# Side-chain replacements in a minibinder against dihydrofolate reductase

The target is dihydrofolate reductase from an unclassified member of the Queuovirinae.

Target sequence: MARPTVKAIVGVGNQGQIGLGTGLPWRSPEDLQFFKRETMGAVCIAGWKTFHSLPTLAGRSVALDPTDVSPEEVVGVFNDRQEIYIIGGAKTYERYAHLIDVWIISRVNFDGMADTYFDYSLLNCAGGHVTKSCHWPPFKEGNEDAKEN

Starting binder sequence: QPKIELNKKRREVILLFIDALKANGYKVKLEFYLLKNGVVLYSISYSRDGEDSEDEAEYIDLGKLSKKQKKRFKEAFKEFSKQ

Here is the predicted structure of the unmutated complex.
């Protein structure tokens, strides 16, 4: 069967911040609520560092990216799903970028310190489109959700 | 056998995190999938009765683990962050 639609979801600060140390640079209930709404009941692929540093992911199925197999093999475990989410961190977005069909970028109004920044070049990888953006000026939307070949 | 050692380290970290989840009142389901070259993918699902407001962040309190468990947890995740 066809593989699931692969969505990446990421909160990004005003200067591109996505991480500080082992966690997020900020505490943003608004971003967390949006994240929950998008991902509740879904399969989420997470890097091991991200998995243990985020708020609870109750109600979701969290698949821990093994990194020593291809992202295609990991996604293939979930071919019976309509969609799955890549929830970070930075290395995980990089690993899966060529398989990501939809980027969901949530802007967090944050100007503070970070040690990890979003690589906007990942949006130019094959198959990636910016379809929805919370709290950002609208991007030109890409193709429709990939539900057909 | 590098894959066996990595799988053991991954399993150890997962079990410690499950202990933390259970100490925080969560019911936990662990699934595994065998991939190529003997790699194991772990998938964790968890839930809790009477879940708090959806509008508020909740974090897993690792302080409910023993000092020994916290030390092992930090050491194991340190190794993963280098990969």
């Amino acid at each position: 069967m066809a593989r699931p639609t692969v969505k990446a979801i990421v909160g990004v600060g005003n200067q591109g911040q996505i991480g500080l140390g082992t966690g997020l640079p900020w505490r943003s209930p608004e971003d967390l609520q949006f994240f929950k709404r998008e991902t509740m009941g879904a399969v989420c692929i997470a890097g091991w560092k991200t998995f243990h540093s985020l708020p609870t992911l109750a109600g979701r199925s969290v698949a821990l990216d093994p990194t020593d197999v291809s992202p295609e093999e990991v996604v293939g475990v979930f071919n019976d799903r309509q969609e799955i989410y890549i929830i970070g961190g930075a290395k995980t977005y990089e690993r899966y970028a060529h398989l990501i069909d939809v980027w969901i970028i949530s802007r967090v109004n944050f100007d503070g310190m970070a040690d990890t920044y979003f690589d906007y070049s990942l949006l130019n990888c094959a198959g990636g489109h910016v379809t929805k953006s919370c709290h950002w000026p609208p991007f030109k939307e890409g193709n429709e959700d990939a539900k057909e070949n | 056998q590098p894959k066996i050692e990595l799988n053991k380290k991954r399993r150890e970290v997962i079990l410690l995190f499950i202990d933390a989840l259970k100490a925080n009142g969560y019911k936990v389901k662990l699934e595994f999938y065998l991939l190529k070259n003997g790699v194991v993918l772990y998938s964790i699902s968890y839930s809790r009765d009477g879940e708090d407001s959806e509008d508020e962040a909740e974090y897993i309190d690792l302080g409910k683990l023993s000092k020994k468990q916290k030390k092992r947890f930090k050491e194991a995740f340190k190794e993963f962050s280098k990969q």

All structures and effects on binding described here are computed predictions, not laboratory measurements.

## Mutant 1

The binder receives phenylalanine in place of Tyr33, which rests on target Val77, and valine in place of Ser43, which rests on target Ala63. The pair is expected to enhance affinity, and this mutant becomes the parent sequence. Phe33 keeps its contact, while Val43 also reaches target Ser61 and Phe78. Both replacements remove a hydroxyl group, which probably suits this largely nonpolar patch.

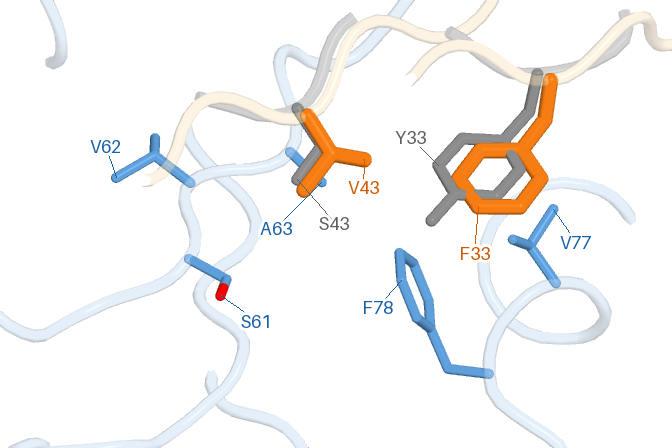
Binder Val43 and Phe33 near target Ser61, Ala63, Val77 and Phe78, with old side chains gray, new ones orange and target residues blue. Here and below, any dashes link polar atoms that lie close in one sampled model; the text goes by what most predictions agree on, which may be fewer bonds.

## Mutant 2

Glutamine goes in place of binder Glu56, which grazes target Leu32, and serine in place of Glu58, whose backbone hydrogen-bonds to target Thr56. Predicted affinity is essentially unchanged, so the parent sequence stays. Ser58 preserves the backbone bond, and neither negative charge appears important.

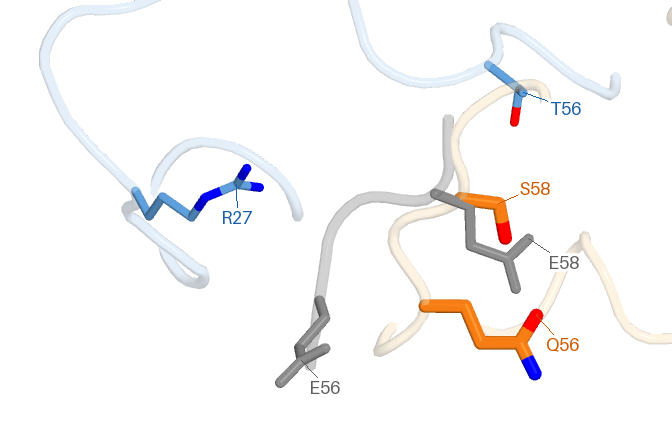
Binder Ser58 and Gln56 with target Arg27 and Thr56.

## Mutant 3

This binder has arginine in place of Leu41 and leucine in place of Tyr59. Leu41 packs against target Pro66, Val74, Val77 and Phe78, and Tyr59 against target Leu54 and Pro55. The predicted effect is strongly negative, and no reliable binding arrangement emerges. Burying a charge in the hydrophobic site around Leu41 is a plausible cause, although the two replacements are not separated.

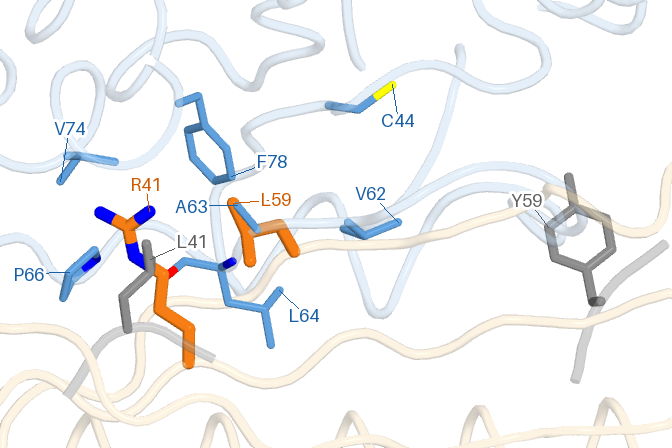
Binder Arg41 and Leu59 laid onto the parent's pose, with target Pro66, Val74 and Phe78.

## Mutant 4

The binder takes asparagine in place of Arg10 and methionine in place of Phe17. Arg10 lies against target Trp48 and Pro66 and forms a salt bridge with target Asp68; Phe17 meets target Phe51. The mutant underperforms in silico. Asn10 retains only Trp48, whereas Met17 keeps Phe51 and adds target Leu54. Losing the salt bridge, the aromatic pairing or both may be responsible.

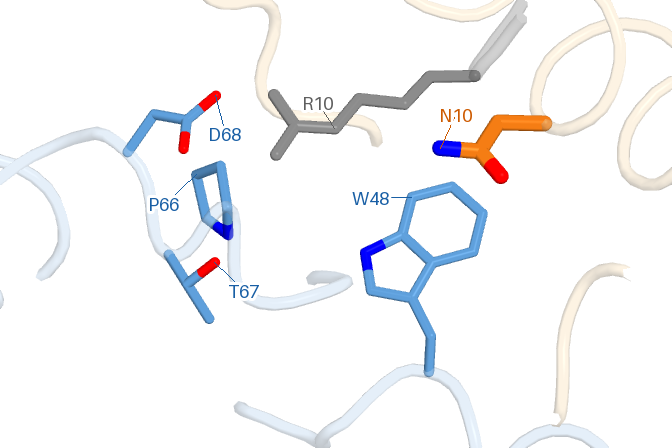
Binder Asn10 with target Trp48, Pro66 and Asp68.

## Mutant 5

The binder carries glutamate in place of Ile14, asparagine in place of Ser45, methionine in place of Glu54 and isoleucine in place of Tyr59. On the target, Ile14 touches Trp48 and Leu64, Ser45 hydrogen-bonds to Ser61, the Glu54 backbone bonds to Gln33, and Tyr59 covers Leu54 and Pro55. The set is predicted to weaken binding greatly, leaving the binder's placement uncertain. A carboxylate at nonpolar position 14 is one suspect.

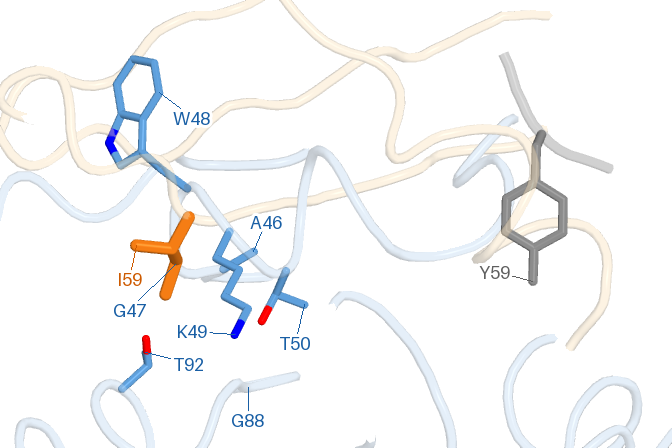
Binder Ile59 laid onto the parent's pose, with target Trp48, Lys49 and Thr50.

## Mutant 6

Glutamate stands in place of both Asp52 and Asp55 in the binder's loop. Asp52 brushes target Lys36, Thr56 and Ala58, and Asp55 brushes target Pro29 and Gln33. The change is expected to reduce affinity. Neither glutamate holds a steady contact, and binder Glu54 loses its backbone bond to Gln33. The longer side chains may alter the loop's shape.

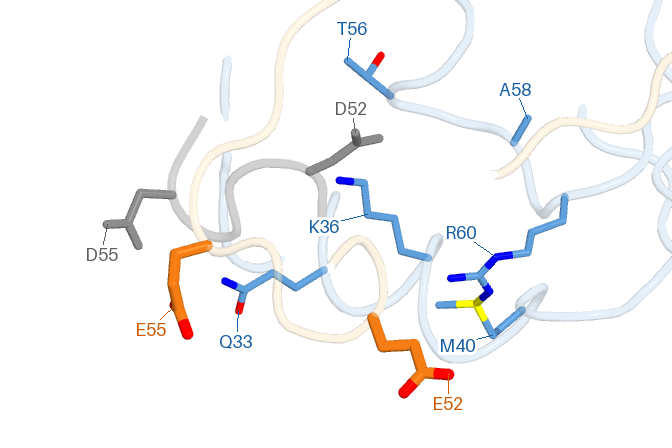
Binder Glu52 and Glu55 with target Gln33, Lys36, Thr56 and Ala58.

## Mutant 7

Tryptophan in place of binder Arg10, the partner of target Trp48, Pro66 and Asp68, accompanies glutamine in place of Glu58, backbone-bonded to target Thr56. The mutant underperforms severely in silico. Trp10 touches only Trp48, Gln58 loses the backbone bond, and binder Tyr46 no longer bonds to target Leu57. As with asparagine, position 10 gives up its salt bridge, which may explain part of the decline.

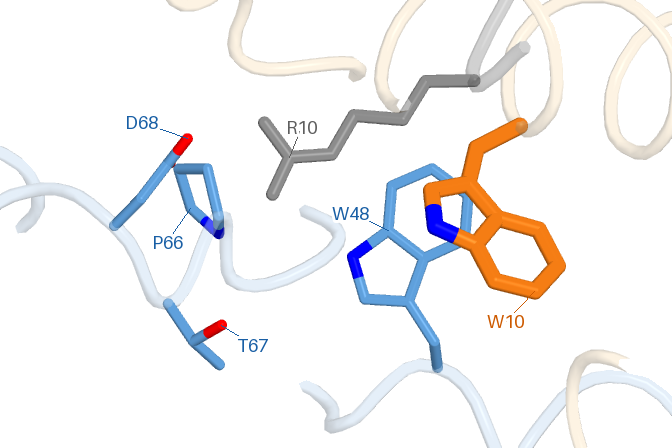
Binder Trp10 with target Trp48, Pro66 and Asp68.

## Mutant 8

Here the binder has leucine in place of Tyr26, which skims target Thr56 and Ala58, and tryptophan in place of Phe80, which leans on target Trp48. The predicted effect is negative. Leu26 packs against Thr56 and Trp80 stays on Trp48, but binder Arg10 loses its contact with Trp48. The larger ring may crowd this site.

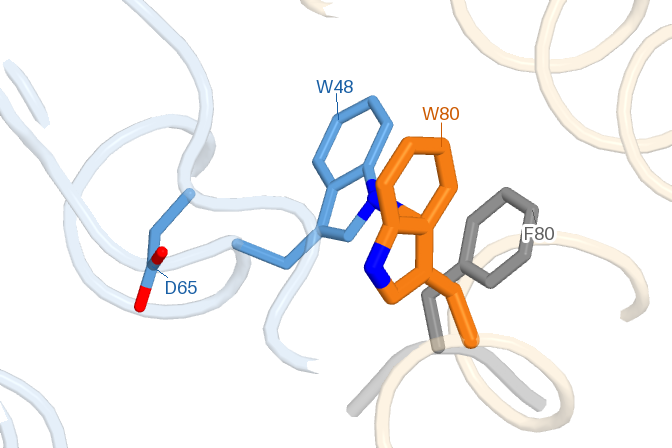
Binder Trp80 with target Trp48 and Asp65.

## Mutant 9

Serine appears in place of binder Lys36 and Glu54. Lys36 lies against target Glu73 and bonds to it through the backbone, while the Glu54 backbone bonds to target Gln33. The predicted effect is neutral, and the parent sequence is retained. Ser36 adds a side-chain hydrogen bond to Glu73, and the Ser54 backbone bonds to target Lys36 instead of Gln33, apparently an even exchange overall.

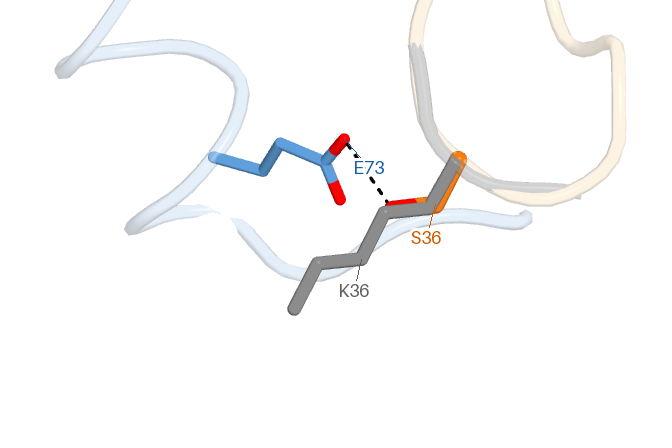
Binder Ser36 with target Glu73.

## Mutant 10

The binder has glutamate in place of Leu35, valine in place of Ala57, phenylalanine in place of Ile60 and tyrosine in place of Phe73. On the target, Leu35 touches Val69 and Glu73, Ala57 touches Pro55, Ile60 touches Thr56, and Phe73 touches His52. Together they are expected to reduce affinity sharply, and the complex cannot be modelled with confidence. Glu35 could be repelled by target Glu73, but the other replacements may contribute.

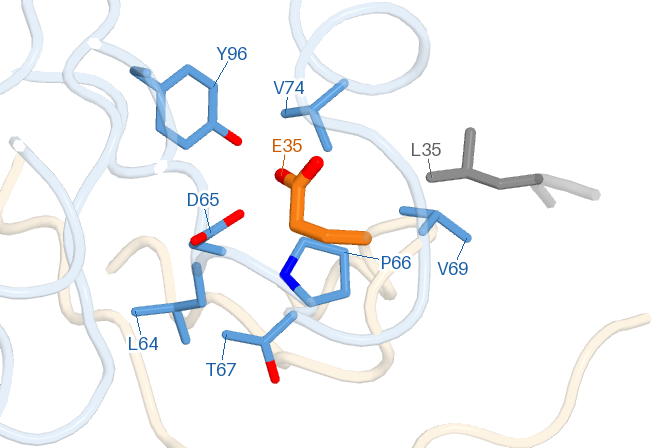
Binder Glu35 laid onto the parent's pose, with target Pro66, Val69 and Val74.

## Mutant 11

This binder combines valine in place of Ile14, serine in place of Lys36, threonine in place of Val39 and alanine in place of Lys82. On the target, Ile14 meets Trp48 and Leu64, Lys36 meets Glu73, Val39 meets Pro66, Asp68 and Val69, and Lys82 grazes Lys91. The combination is predicted to strengthen binding and becomes the parent sequence.

Val14 keeps only Trp48, Ser36 again bonds to Glu73, and Ala82 has no steady partner. Thr39, similar in shape to valine, preserves the packing and adds a hydrogen bond to Asp68. That bond may help, though no replacement can be credited alone.

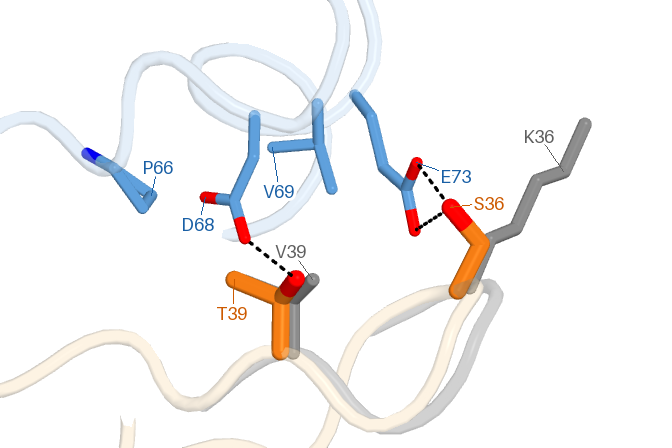
Binder Thr39 and Ser36 with target Pro66, Asp68, Val69 and Glu73.

## Mutant 12

The binder receives serine in place of Val40, tyrosine in place of Glu51, arginine in place of Tyr59 and tryptophan in place of Phe77. On the target, Val40 brushes Pro66, Glu51 touches Ala58, Tyr59 covers Ser53, Leu54 and Pro55, and Phe77 meets Thr22, Lys49 and His52. The mutant performs comparably in silico, so the parent sequence stands. Ser40 remains marginal, Tyr51 disengages and Arg59 only skims the surface, while Trp77 trades Thr22 for target Trp48. Gains and losses may cancel.

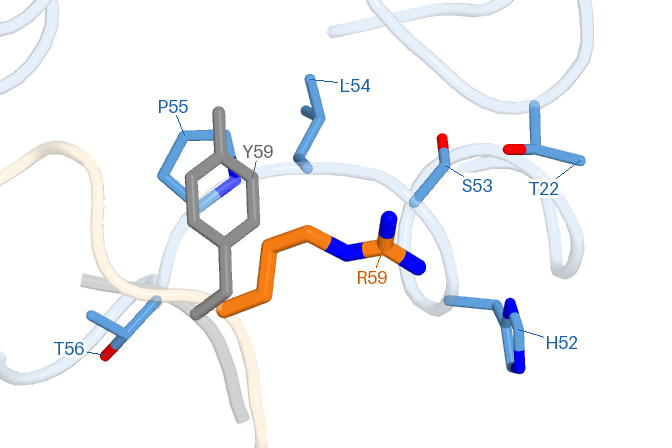
Binder Arg59 with target Ser53, Leu54, Pro55 and Thr56.

## Mutant 13

The binder takes lysine in place of Leu6, threonine in place of Val43, arginine in place of Ser45 and glutamate in place of Asp55. On the target, Leu6 grazes Asp68, Val43 packs against Ser61, Ala63 and Phe78, Ser45 bonds to Ser61, and Asp55 grazes Pro29. The set is predicted to weaken binding. Lys6 stays peripheral, Glu55 disengages, Thr43 loses Ser61, and Arg45 bonds to the backbone of target Gly59 instead. Returning a hydroxyl to position 43 may be part of the cost.

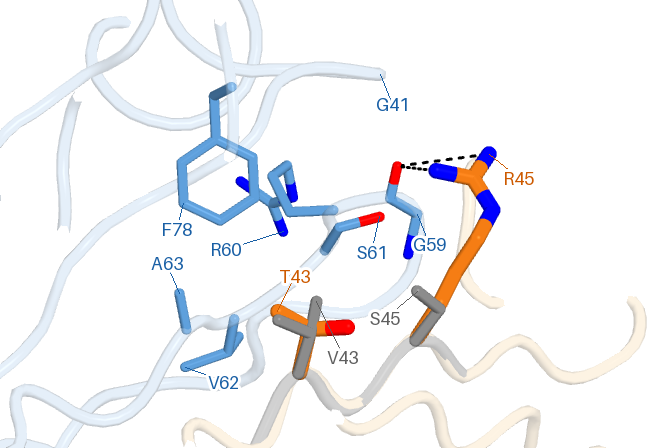
Binder Thr43 and Arg45 with target Gly59, Ser61, Ala63 and Phe78.

## Mutant 14

Tyrosine goes in place of binder Phe73, which lies on target His52, and valine in place of Phe80, which lies on target Trp48. The predicted effect is positive, making this the parent sequence. Tyr73 keeps its packing and adds a hydrogen bond to His52. Val80 still touches Trp48, and its smaller size may make room for binder Phe77, which now reaches that ring too. Tyr73 was also in mutant 10, suggesting that the trouble there lay with its companions.

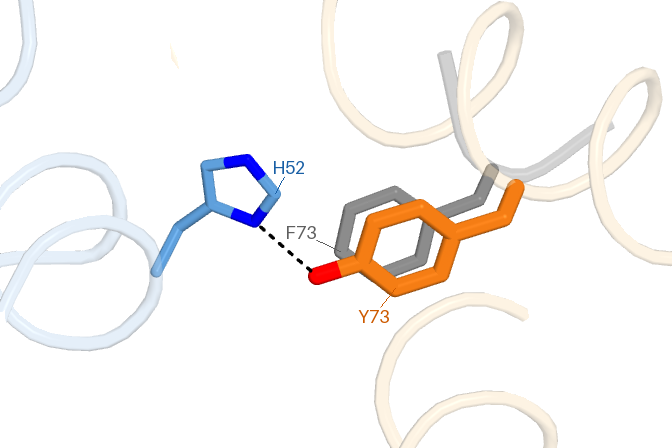
Binder Tyr73 with target His52.

## Mutant 15

The binder carries glutamate in place of Lys3, isoleucine in place of Phe17, valine in place of Leu41 and phenylalanine in place of Tyr59. On the target, Lys3 forms a salt bridge with Asp68, Phe17 meets Phe51, Leu41 meets Pro66, Val74, Val77 and Phe78, and Tyr59 covers Leu54 and Pro55. These replacements are expected to reduce affinity. Ile17 and Phe59 keep their partners, but Glu3 loses the salt bridge and Val41 reaches only Pro66. The reversed charge and underfilled hydrophobic site are likely contributors.

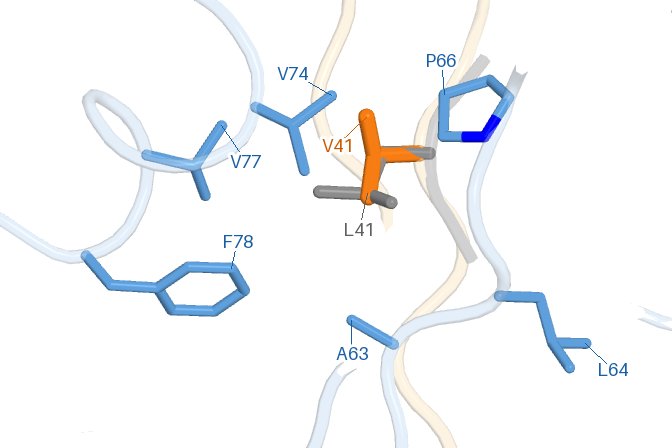
Binder Val41 with target Pro66, Val74, Val77 and Phe78.

## Mutant 16

This binder has tryptophan in place of Ile44 and tyrosine in place of Ser81. Ile44 touches target Phe51 and pairs its backbone with target Val62, while Ser81 touches target Lys49. The mutant underperforms in silico. Tyr81 stays on Lys49, and Trp44 adds packing against target Val62 and Leu64, but binder Val43 and Ser45 both lose target Ser61. The bulky ring may displace its own strand.

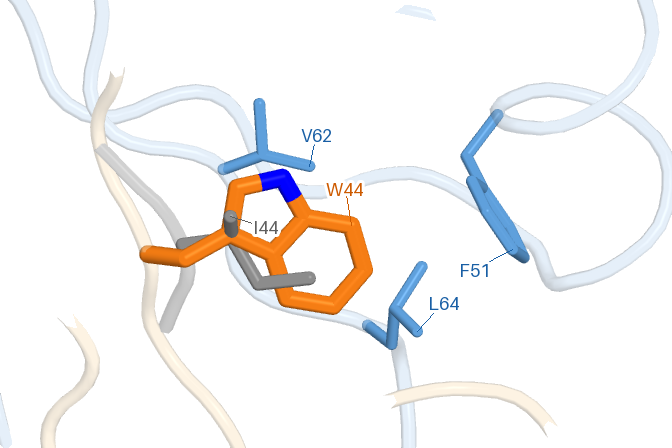
Binder Trp44 with target Phe51, Val62 and Leu64.

## What the predictions favor

The best design is mutant 14, which also carries the replacements of mutants 1 and 11. It greatly outperforms the starting binder in silico, with a confidently modelled interface.

Final binder sequence: QPKIELNKKRREVVLLFIDALKANGYKVKLEFFLLSNGTVLYVISYSRDGEDSEDEAEYIDLGKLSKKQKKRYKEAFKEVSAQ

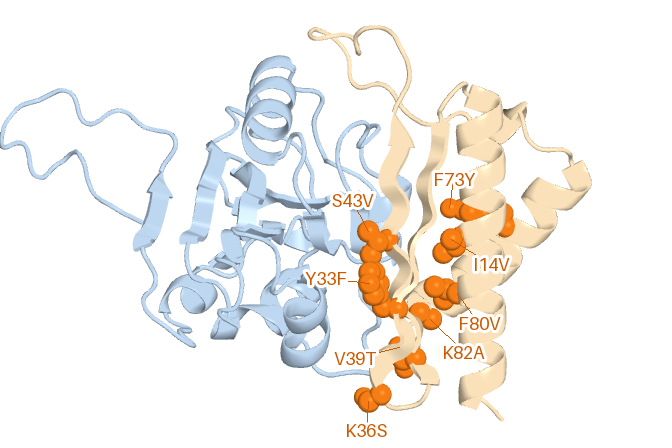
The final complex, with the target pale blue, the binder pale orange and side chains that differ from the start as orange spheres.

The predictions favor a binder strand whose Tyr42, Ile44 and Tyr46 make backbone bonds to target Leu64, Val62 and Gly59. Beside it, binder Phe33, Leu41 and Val43 supply nonpolar packing on the patch around target Val77 and Phe78. The binder's helices cover target Trp48 and Phe51 with Val13, Val14, Phe17, Phe77 and Val80.

Polar groups are favored where the target offers a partner: binder Lys3, Arg10 and Thr39 at target Asp68, binder Ser45 at target Ser61, and binder Tyr73 at target His52. Binder positions 36, 54, 56 and 59 tolerate some variation.

Because replacements come in groups, the cautions are inferences. The predictions argue against charges at the binder's hydrophobic positions 14, 35 and 41, a shorter side chain at 41, tryptophan at 44 or 80, glutamate at 55, and giving up Arg10 or Phe17.